Substitutions in a nanobody designed against ribosomal protein eS17

The target was the archaeal small ribosomal subunit protein eS17: MGRIKQASLKRVANDLMENYGGEFTTDFDTDKFKVQEHTDVRSKKIRNRIAGYIVKVTRNKEAEERKEQESLIESSDSKPTDMEQE

The starting nanobody, numbered sequentially like the target, was: QVKLQESGGGLVQPGESLTLSCAVSVRDSSPNYLGWYRQAPGKQREMVASINRRGNIIYLDSVKGRFTVSRDNTKNTVKLQMNSLKPEDTAIYYCNALWIGDDDIVDYWGQGTQVTVSS

Here is the predicted structure of the unmutated complex.
């Protein structure tokens, strides 16, 4: 029954990402360890929830950056395959 | 029951200093996070400074080098030393204490203290 308010969870996660964002990745086990390293949260359940949210945000951020980079490549360099520009 | 009581706000001139203090009434455990937030009229509340149990500190970029947060583990008090105050620091300042339990995350807010820096 551990219902955690999403706003509170996001606050903790966003504070971690603002202060240690370069250390977080899209790998859940790595991020779980980094949450443990940068907090004194004893609850494994809560740490996993924080890490899960961080993985989600990090994946979305990397996907957005990849799309932007692919768009720039298509506009400036369009030769990699038979296919038209990506 | 958790109570937060802020003090130290007031009206000052640019360049002057203020010290805010917040006493947190707890019996058994310190908060995972203690911090200061502020809200100017027409703006969203923003974190100014946060300090965890290990002493790791986070500042809003615009206050770095001017503000210093500290906590007294014996008295469960968090303080914000505000130096070189600017008119843009004018806001209601709130103390916040956050606990992370086994199944929940709970925070408590003070009533706020007004800081006004003349323009």
């Amino acid at each position: 029954m551990g219902r955690i308010k999403q706003a509170s969870l996001k606050r903790v996660a966003n504070d971690l990402m603002e202060n240690y964002g370069g250390e977080f990745t899209t790998d859940f086990d790595t991020d779980k360890f980094k949450v443990q390293e940068h907090t004194d949260v004893r609850s494994k359940k809560i740490r996993n929830r924080i890490a899960g949210y961080i993985v989600k945000v990090t994946r979305n951020k990397e996907a957005e950056e990849r799309k932007e980079q692919e768009s720039l490549i298509e506009s400036s360099d369009s030769k990699p395959t038979d296919m038209e520009q990506e | 029951q958790v109570k937060l009581q802020e003090s130290g706000g007031g009206l000052v001139q640019p360049g002057e200093s203020l010290t805010l203090s917040c006493a947190v009434s707890v019996r058994d455990s310190s908060p995972n996070y203690l911090g200061w937030y502020r809200q100017a009229p027409g703006k969203q509340r923003e974190m100014v400074a946060s300090i965890n149990r290990r002493g790791n500190i986070i500042y809003l970029d615009s206050v770095k080098g001017r503000f210093t947060v500290s906590r007294d583990n014996t008295k469960n008090t968090v303080k914000l030393q505000m130096n070189s105050l600017k008119p843009e620091d004018t806001a209601i300042y709130y103390c916040n204490a956050l606990w992370i339990g086994d199944d929940d995350i709970v925070d408590y807010w003070g009533q706020g203290t007004q800081v006004t820096v003349s323009s």

All structures here were modelled, and every effect on binding was judged from a prediction of the interface, with nothing measured.

The first mutant combined L34M in CDR1 with R54N in CDR2. Leu34 had no consistent contact with the target, while Arg54 hydrogen bonded to the backbone of target Thr39. Predicted binding was essentially unchanged, and the starting design remained the current lead. Met34 made no lasting contact either, and Asn54 only grazed target His38, so the arginine's hydrogen bond seemed dispensable.

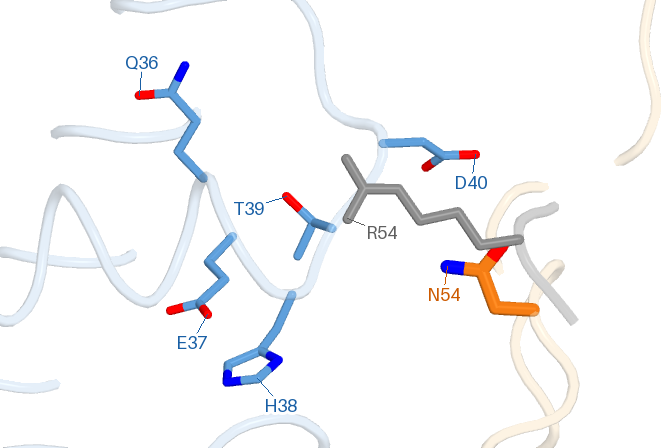
R54N beside target His38, Thr39 and Asp40, with the old side chain in gray, the new one in orange and the target's residues in blue. Each close-up shows one of several predicted models, with close polar atoms joined by dashes; the text goes by what most predictions agree on, which may be fewer bonds.

N56F in CDR2 came paired with D102F in CDR3. Asn56 had brushed target Tyr20, and the backbone of Asp102 had hydrogen bonded to target Ser43. The pair was predicted to weaken binding. The mutant could not be placed reliably on the target, so there were no new contacts to read. Either phenyl ring may have been too bulky for a site that had held a small polar residue.

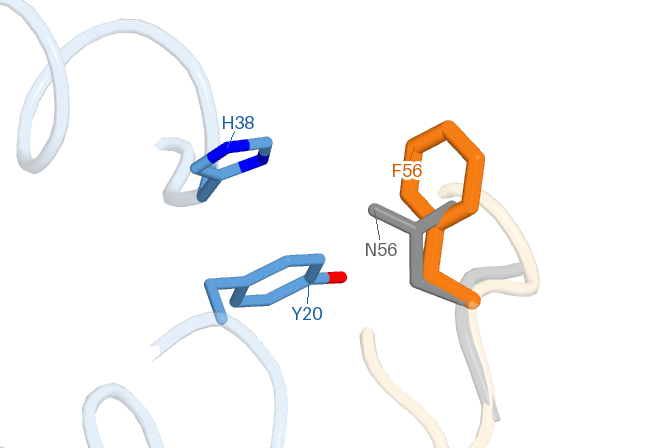
N56F near target Tyr20 and His38, with the mutant laid onto the earlier design's pose.

I58Y in CDR2 and L98D in CDR3 replaced two lightly engaged residues, Ile58 near target Asp15 and Asn19, and Leu98 near target Arg11 and Val12. Binding was again predicted to weaken, and the docking was uncertain. A charge in place of the leucine could have been costly to shield from water, although the larger tyrosine could also have been responsible.

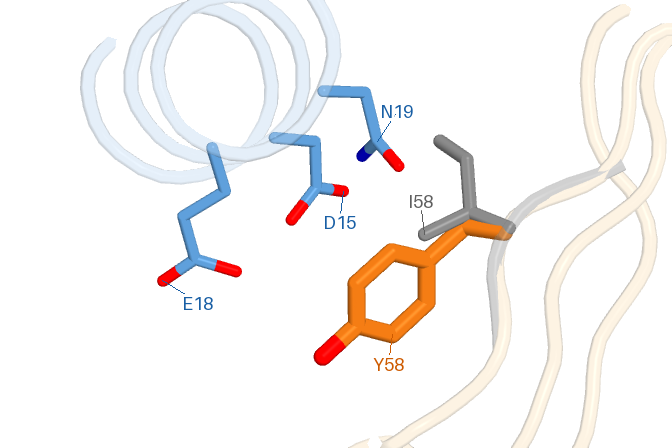
I58Y near target Asp15, Glu18 and Asn19, with the mutant superimposed on the earlier design's pose.

D107E lengthened an acidic CDR3 side chain that had made no persistent contact with the target. It had no clear effect on predicted binding and was not kept. Glu107 did reach target Ser8 with a hydrogen bond, but such bonds often gain little, since both partners must give up bonds to water.

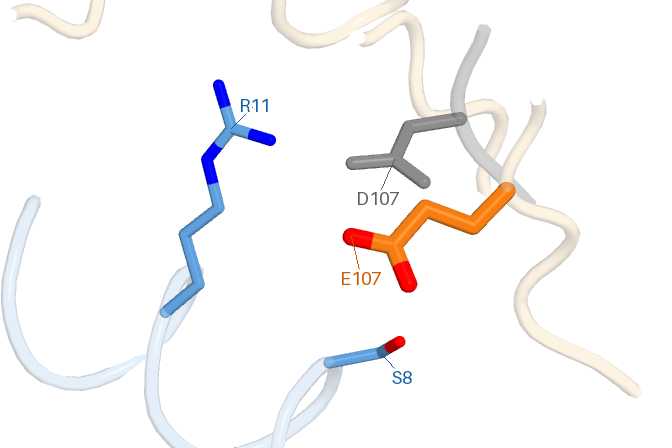
D107E beside target Ser8 and Arg11.

D104S removed a negative charge from CDR3, where Asp104 had lain at the fringe of target Ile4 and Ile46. Predicted binding stayed about level, and the substitution was set aside. Ser104 skimmed the same isoleucines and target Gly2, suggesting that the aspartate had contributed little.

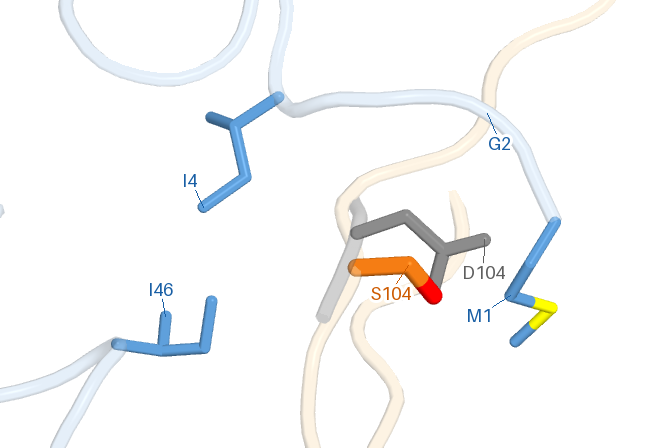
D104S near target Met1, Gly2, Ile4 and Ile46.

The next mutant carried R53N in CDR2 and I105Y in CDR3. Arg53 had formed a salt bridge with target Asp40, and Ile105 had nestled among target Ile4, Ser8, Leu9 and Ile46. Together they were predicted to weaken binding, and no dependable binding mode emerged. Asparagine could not supply the positive charge, and tyrosine may have overfilled a mostly aliphatic patch. Either would have been a plausible cause.

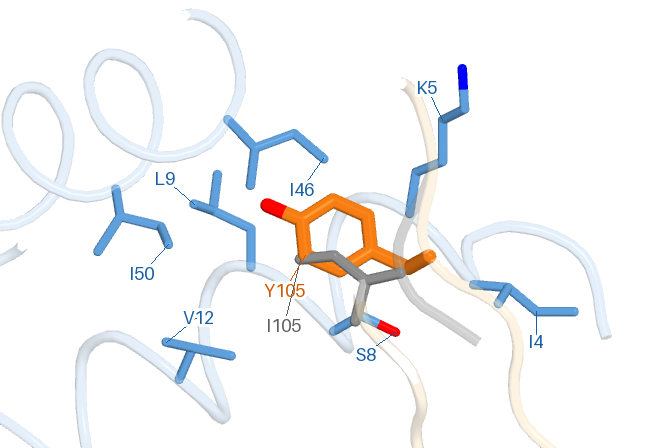
I105Y among target Ile4, Ser8, Leu9, Val12 and Ile46.

I58S put a small polar residue in place of the CDR2 isoleucine that had grazed target Asp15 and Asn19. The prediction showed no real change in binding, so the starting design stayed on. Ser58 hydrogen bonded to target Asp15, apparently an even exchange for the isoleucine's light contacts.

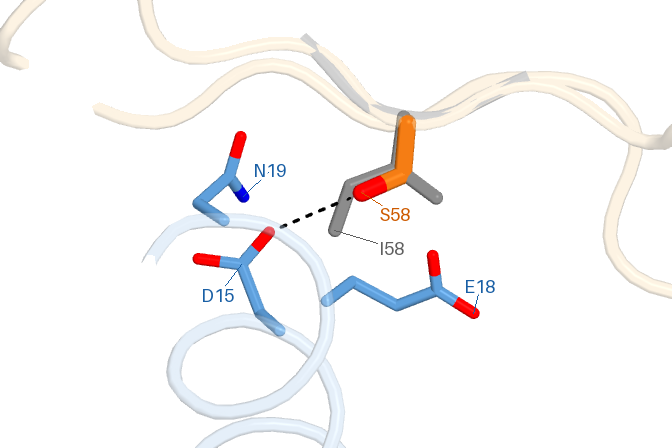
I58S beside target Asp15, Glu18 and Asn19, with the old binder laid onto the new pose.

R54L and L98M were then tried together. Arg54 in CDR2 had bonded to the backbone of target Thr39, and Leu98 in CDR3 had just reached target Arg11 and Val12. This mutant was predicted to strengthen binding and became the current lead. Leu54 rested against target Thr39 and Asp40, and Met98 against target Ser8 and Arg11. Elsewhere, the binder's Asn56 settled against target Tyr20 and its Ile57 backbone bonded to target Asn19, while its Ile100 lost touch with target Val12. Closer nonpolar packing probably helped, but neither substitution could be credited separately.

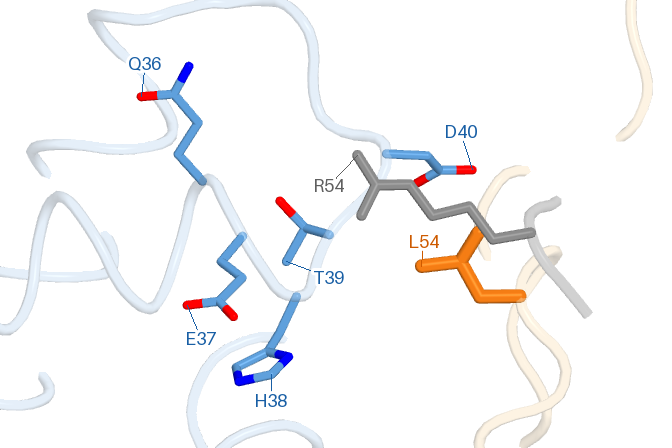
R54L against the target stretch from Gln36 to Asp40.

W99F shrank an aromatic CDR3 residue that had no regular contact with the target. On its own it was predicted to strengthen binding, and this mutant took over as the current lead. Phe99 also stayed clear of the target, but the binder's framework Tyr37 gained a hydrogen bond to target Arg11. The effect was presumably indirect, perhaps through the way the smaller ring let CDR3 settle.

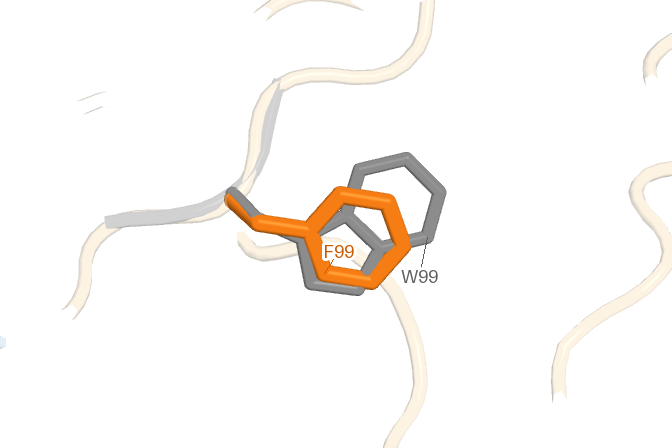
W99F, with no target residue close enough to be drawn.

D102A and D104V stripped two charges from CDR3. Asp102 had held target Ser43 through its backbone, and Asp104 had only skirted target Ile4 and Ile46. Binding was predicted to be much the same, and neither was carried forward. Ala102 kept the backbone bond, which needs no carboxylate, and Val104 leaned on target Arg3, while the binder's Tyr37 lost its packing against target Arg11. Neither charge appeared essential.

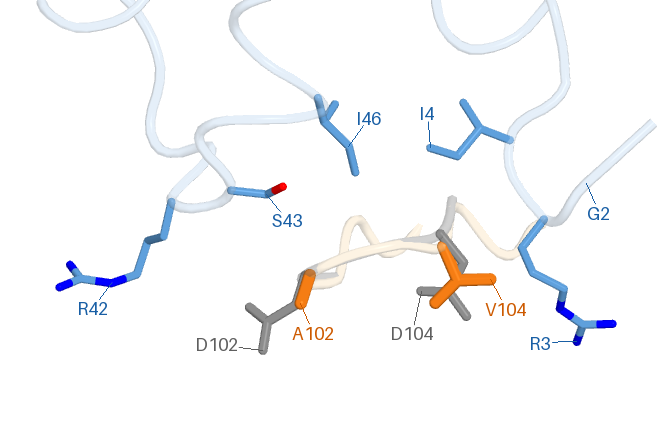
D102A and D104V near target Arg3, Ile4, Ser43 and Ile46.

Another mutant joined L34M with M98D. In the current lead, Leu34 in CDR1 brushed target Arg11, and Met98 in CDR3 lay against target Ser8 and Arg11. The combination was predicted to weaken binding sharply. Met34 kept the same light contact, and Asp98 formed a salt bridge with target Arg11. However, the binder's Tyr37 lost both its packing and its hydrogen bond with that arginine, and its Asp107 lost a bond it had acquired to target Ser8. Since L34M had been tolerated earlier and both mutants with Asp98 had fared poorly, the aspartate was the likelier cause. One ion pair apparently could not replace the contacts around it.

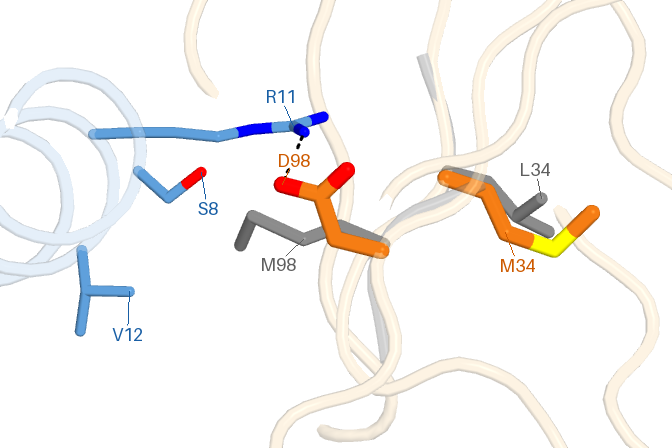
M98D and L34M near target Ser8, Arg11 and Val12.

I58R was combined with D102S. Ile58 in CDR2 by now lay against target Asp15 and Glu18, and Asp102 in CDR3 still made its backbone bond to target Ser43. The model predicted weaker binding. Arg58 lay along target Glu18 and formed a salt bridge with it, and Ser102 preserved the backbone bond. The binder's Met98 picked up target Val12, but its Tyr37 no longer packed against target Arg11. That loss had been tolerated before, so the contacts did not readily explain the result.

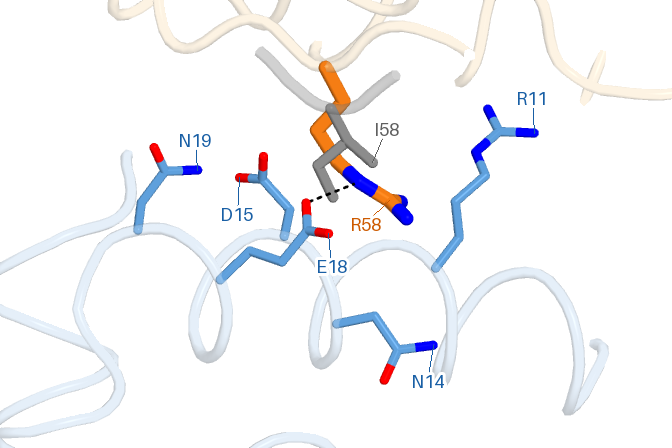
I58R near target Asn14, Asp15, Glu18 and Asn19.

Y33E in CDR1 and S50K in CDR2 introduced a charge of each sign. Tyr33 had covered target Arg11, Val12 and Asp15 and hydrogen bonded to the aspartate, while Ser50 had bonded to target Arg11. A large weakening of binding was predicted. Glu33 retained only a glancing contact with target Val12, and although Lys50 formed a salt bridge with target Asp15, the binder's Asn56 came away from target Tyr20 and its Arg53 ended up near the like charge of target Arg42. Losing the ring, crowding position 50, or both had probably unsettled the interface.

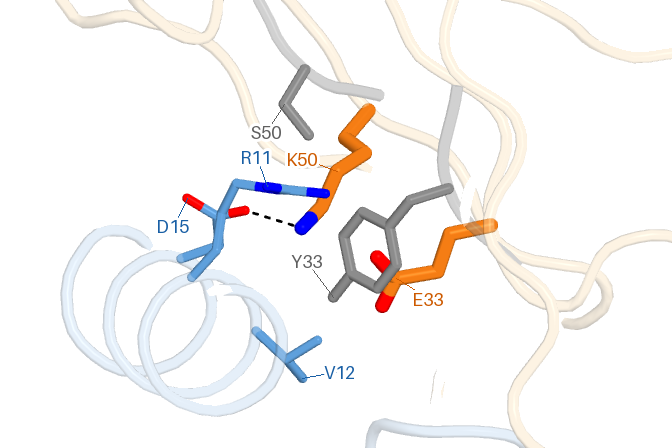
Y33E and S50K beside target Arg11, Val12 and Asp15.

N56F was next paired with G101A. Asn56 in CDR2 now sat against target Asn19 and Tyr20, hydrogen bonding to the tyrosine, and Gly101 in CDR3 passed close to target Ser43 and Ile46. These substitutions were predicted to weaken binding greatly, and the complex could not be modelled with confidence. Phenylalanine could not make the asparagine's side-chain bond, and alanine may have restricted a turn that relied on glycine's flexibility.

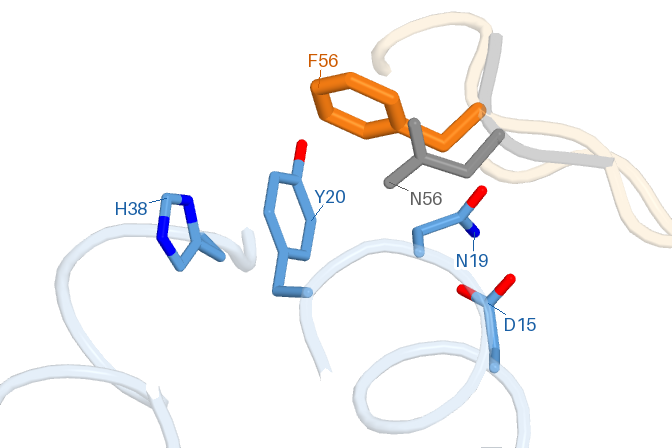
N56F near target Asp15, Asn19, Tyr20 and His38.

N32E in CDR1 and N56V in CDR2 replaced two asparagines, which had hydrogen bonded to target Asp40 and Tyr20 respectively. Predicted binding weakened markedly. Glu32 touched target Val41 but brought its negative charge close to target Asp40, and Val56 kept the packing against target Asn19 and Tyr20 without the hydrogen bond. The binder also lost the bond from Tyr33 to target Asp15 and a salt bridge from framework Lys64 to target Glu18. Charge repulsion and the missing polar contacts could both have contributed.

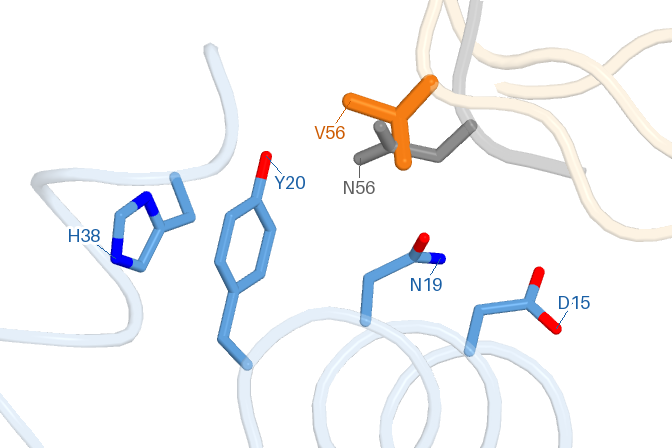
N56V near target Asp15, Asn19, Tyr20 and His38.

G101L and I105V both lay in CDR3, where Gly101 had grazed target Ser43 and Ile46, and Ile105 had packed against target Ile4, Ser8 and Ile46. This mutant was predicted to bind far more weakly. Leu101 gained no contacts for its extra bulk, and the shorter Val105 no longer reached target Ile46. Together with the earlier alanine and tyrosine mutants, this suggested a need for glycine at 101 and a close fit at 105, though neither position was changed alone.

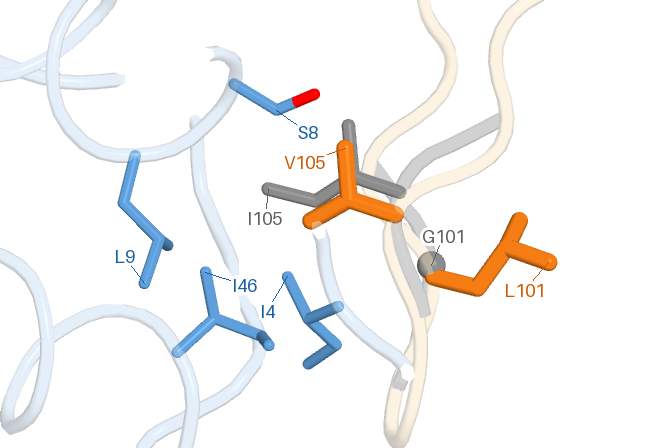
I105V and G101L near target Ile4, Ser8, Leu9 and Ile46.

Y33W enlarged the CDR1 ring that spanned target Arg11, Val12 and Asp15, and D102G removed the side chain from the CDR3 residue bonded to target Ser43. The predicted result was a severe weakening of binding, with no trustworthy placement of the nanobody. Tryptophan lacked the hydroxyl suited to bonding with target Asp15, and a second consecutive glycine may have made CDR3 too floppy.

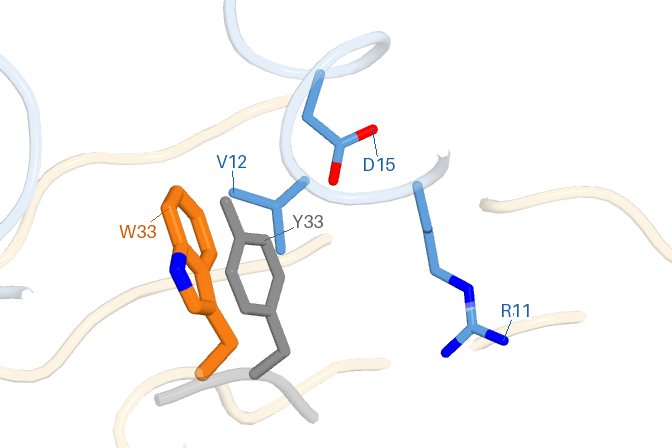
Y33W beside target Arg11, Val12 and Asp15.

N52S in CDR2 came with D104E in CDR3. Asn52 had hydrogen bonded to target Asp15, and Asp104 had made only marginal contact with target Ile4 and Ile46. The pair was predicted to strengthen binding, and the mutant became the current lead. Ser52 merely brushed target Asp15, Glu104 lay against target Arg3, and the binder's Ile58 gained contact with target Asn14. A longer acid beside an arginine was chemically reasonable, but no salt bridge appeared, and Val104 had reached the same residue without evident benefit. The smaller serine may instead have let CDR2 sit closer; the two effects could not be separated.

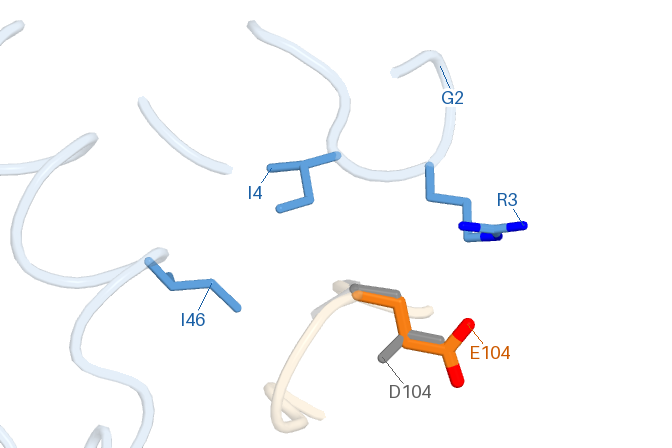
D104E near target Gly2, Arg3, Ile4 and Ile46.

S50H placed a ring where the CDR2 serine had hydrogen bonded to target Arg11. This single substitution was predicted to weaken binding and was dropped. His50 pressed against the arginine without bonding to it. The binder's Asp107 gained a salt bridge to target Arg11 and its Ile105 reached target Leu9, but its Tyr33, Leu34 and Met47 all lost their contacts with the arginine. Position 50 seemed to have little room to spare, which also fitted the lysine mutant.

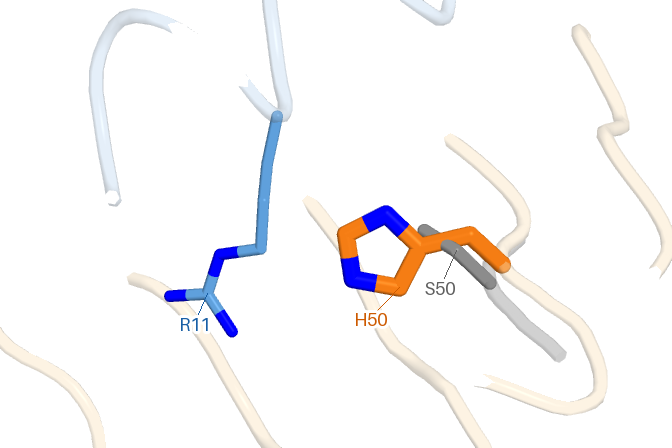
S50H beside target Arg11.

The best design overall carried N52S, R54L, L98M, W99F and D104E. It was predicted to bind much more strongly than the starting nanobody, although its modelled interface was only moderately confident.

Its sequence was: QVKLQESGGGLVQPGESLTLSCAVSVRDSSPNYLGWYRQAPGKQREMVASISRLGNIIYLDSVKGRFTVSRDNTKNTVKLQMNSLKPEDTAIYYCNAMFIGDDEIVDYWGQGTQVTVSS

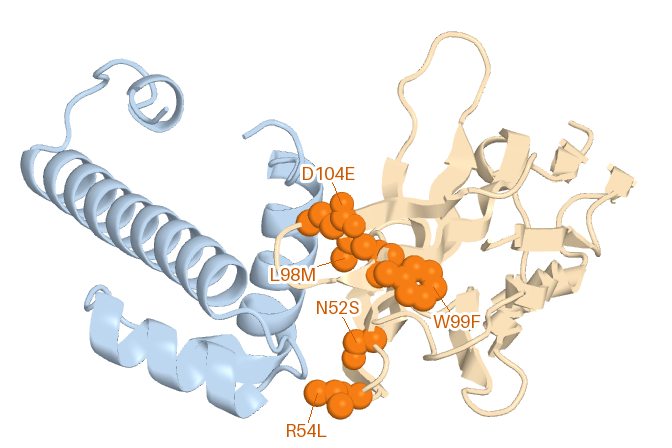
The final complex, with the target in pale blue, the binder in pale orange and the side chains that differ from the start as orange spheres.

The predictions favored a binder that surrounded the target's helical Arg11 with uncharged partners: packing from Tyr33, Tyr37, Met47 and Met98, and hydrogen bonds from Tyr37, Ser50, Asn96 and the Leu34 backbone. They pointed to tyrosine at binder position 33, also bonding to target Asp15, a small polar residue at 50 and a flexible nonpolar one at 98. Behind these contacts, phenylalanine was preferred to tryptophan at 99.

On one flank, the favored design met the target's Thr39 and Asp40 with its Asn32, Arg53 and Leu54, supplying a hydrogen bond, a positive charge and nonpolar packing. Its Asn56 bonded to target Tyr20, and its Lys64 paired with target Glu18. On the other, its Ile100 and Ile105 covered target Ile4, Val41 and Ile46, with glycine at 101, a backbone bond from 102 to target Ser43, and Asp103 paired with target Lys45. Binder positions 104 and 107 were more forgiving.

The predictions argued against bulk at binder position 50 and, less firmly because the substitutions came in pairs, against an acid at 32 or 98 and against replacing the binder's Tyr33, Asn56, Gly101 or Ile105. New salt bridges repeatedly appeared in mutants predicted to bind more weakly, so adding one was a poor trade when it disturbed the packing and hydrogen bonds already in place.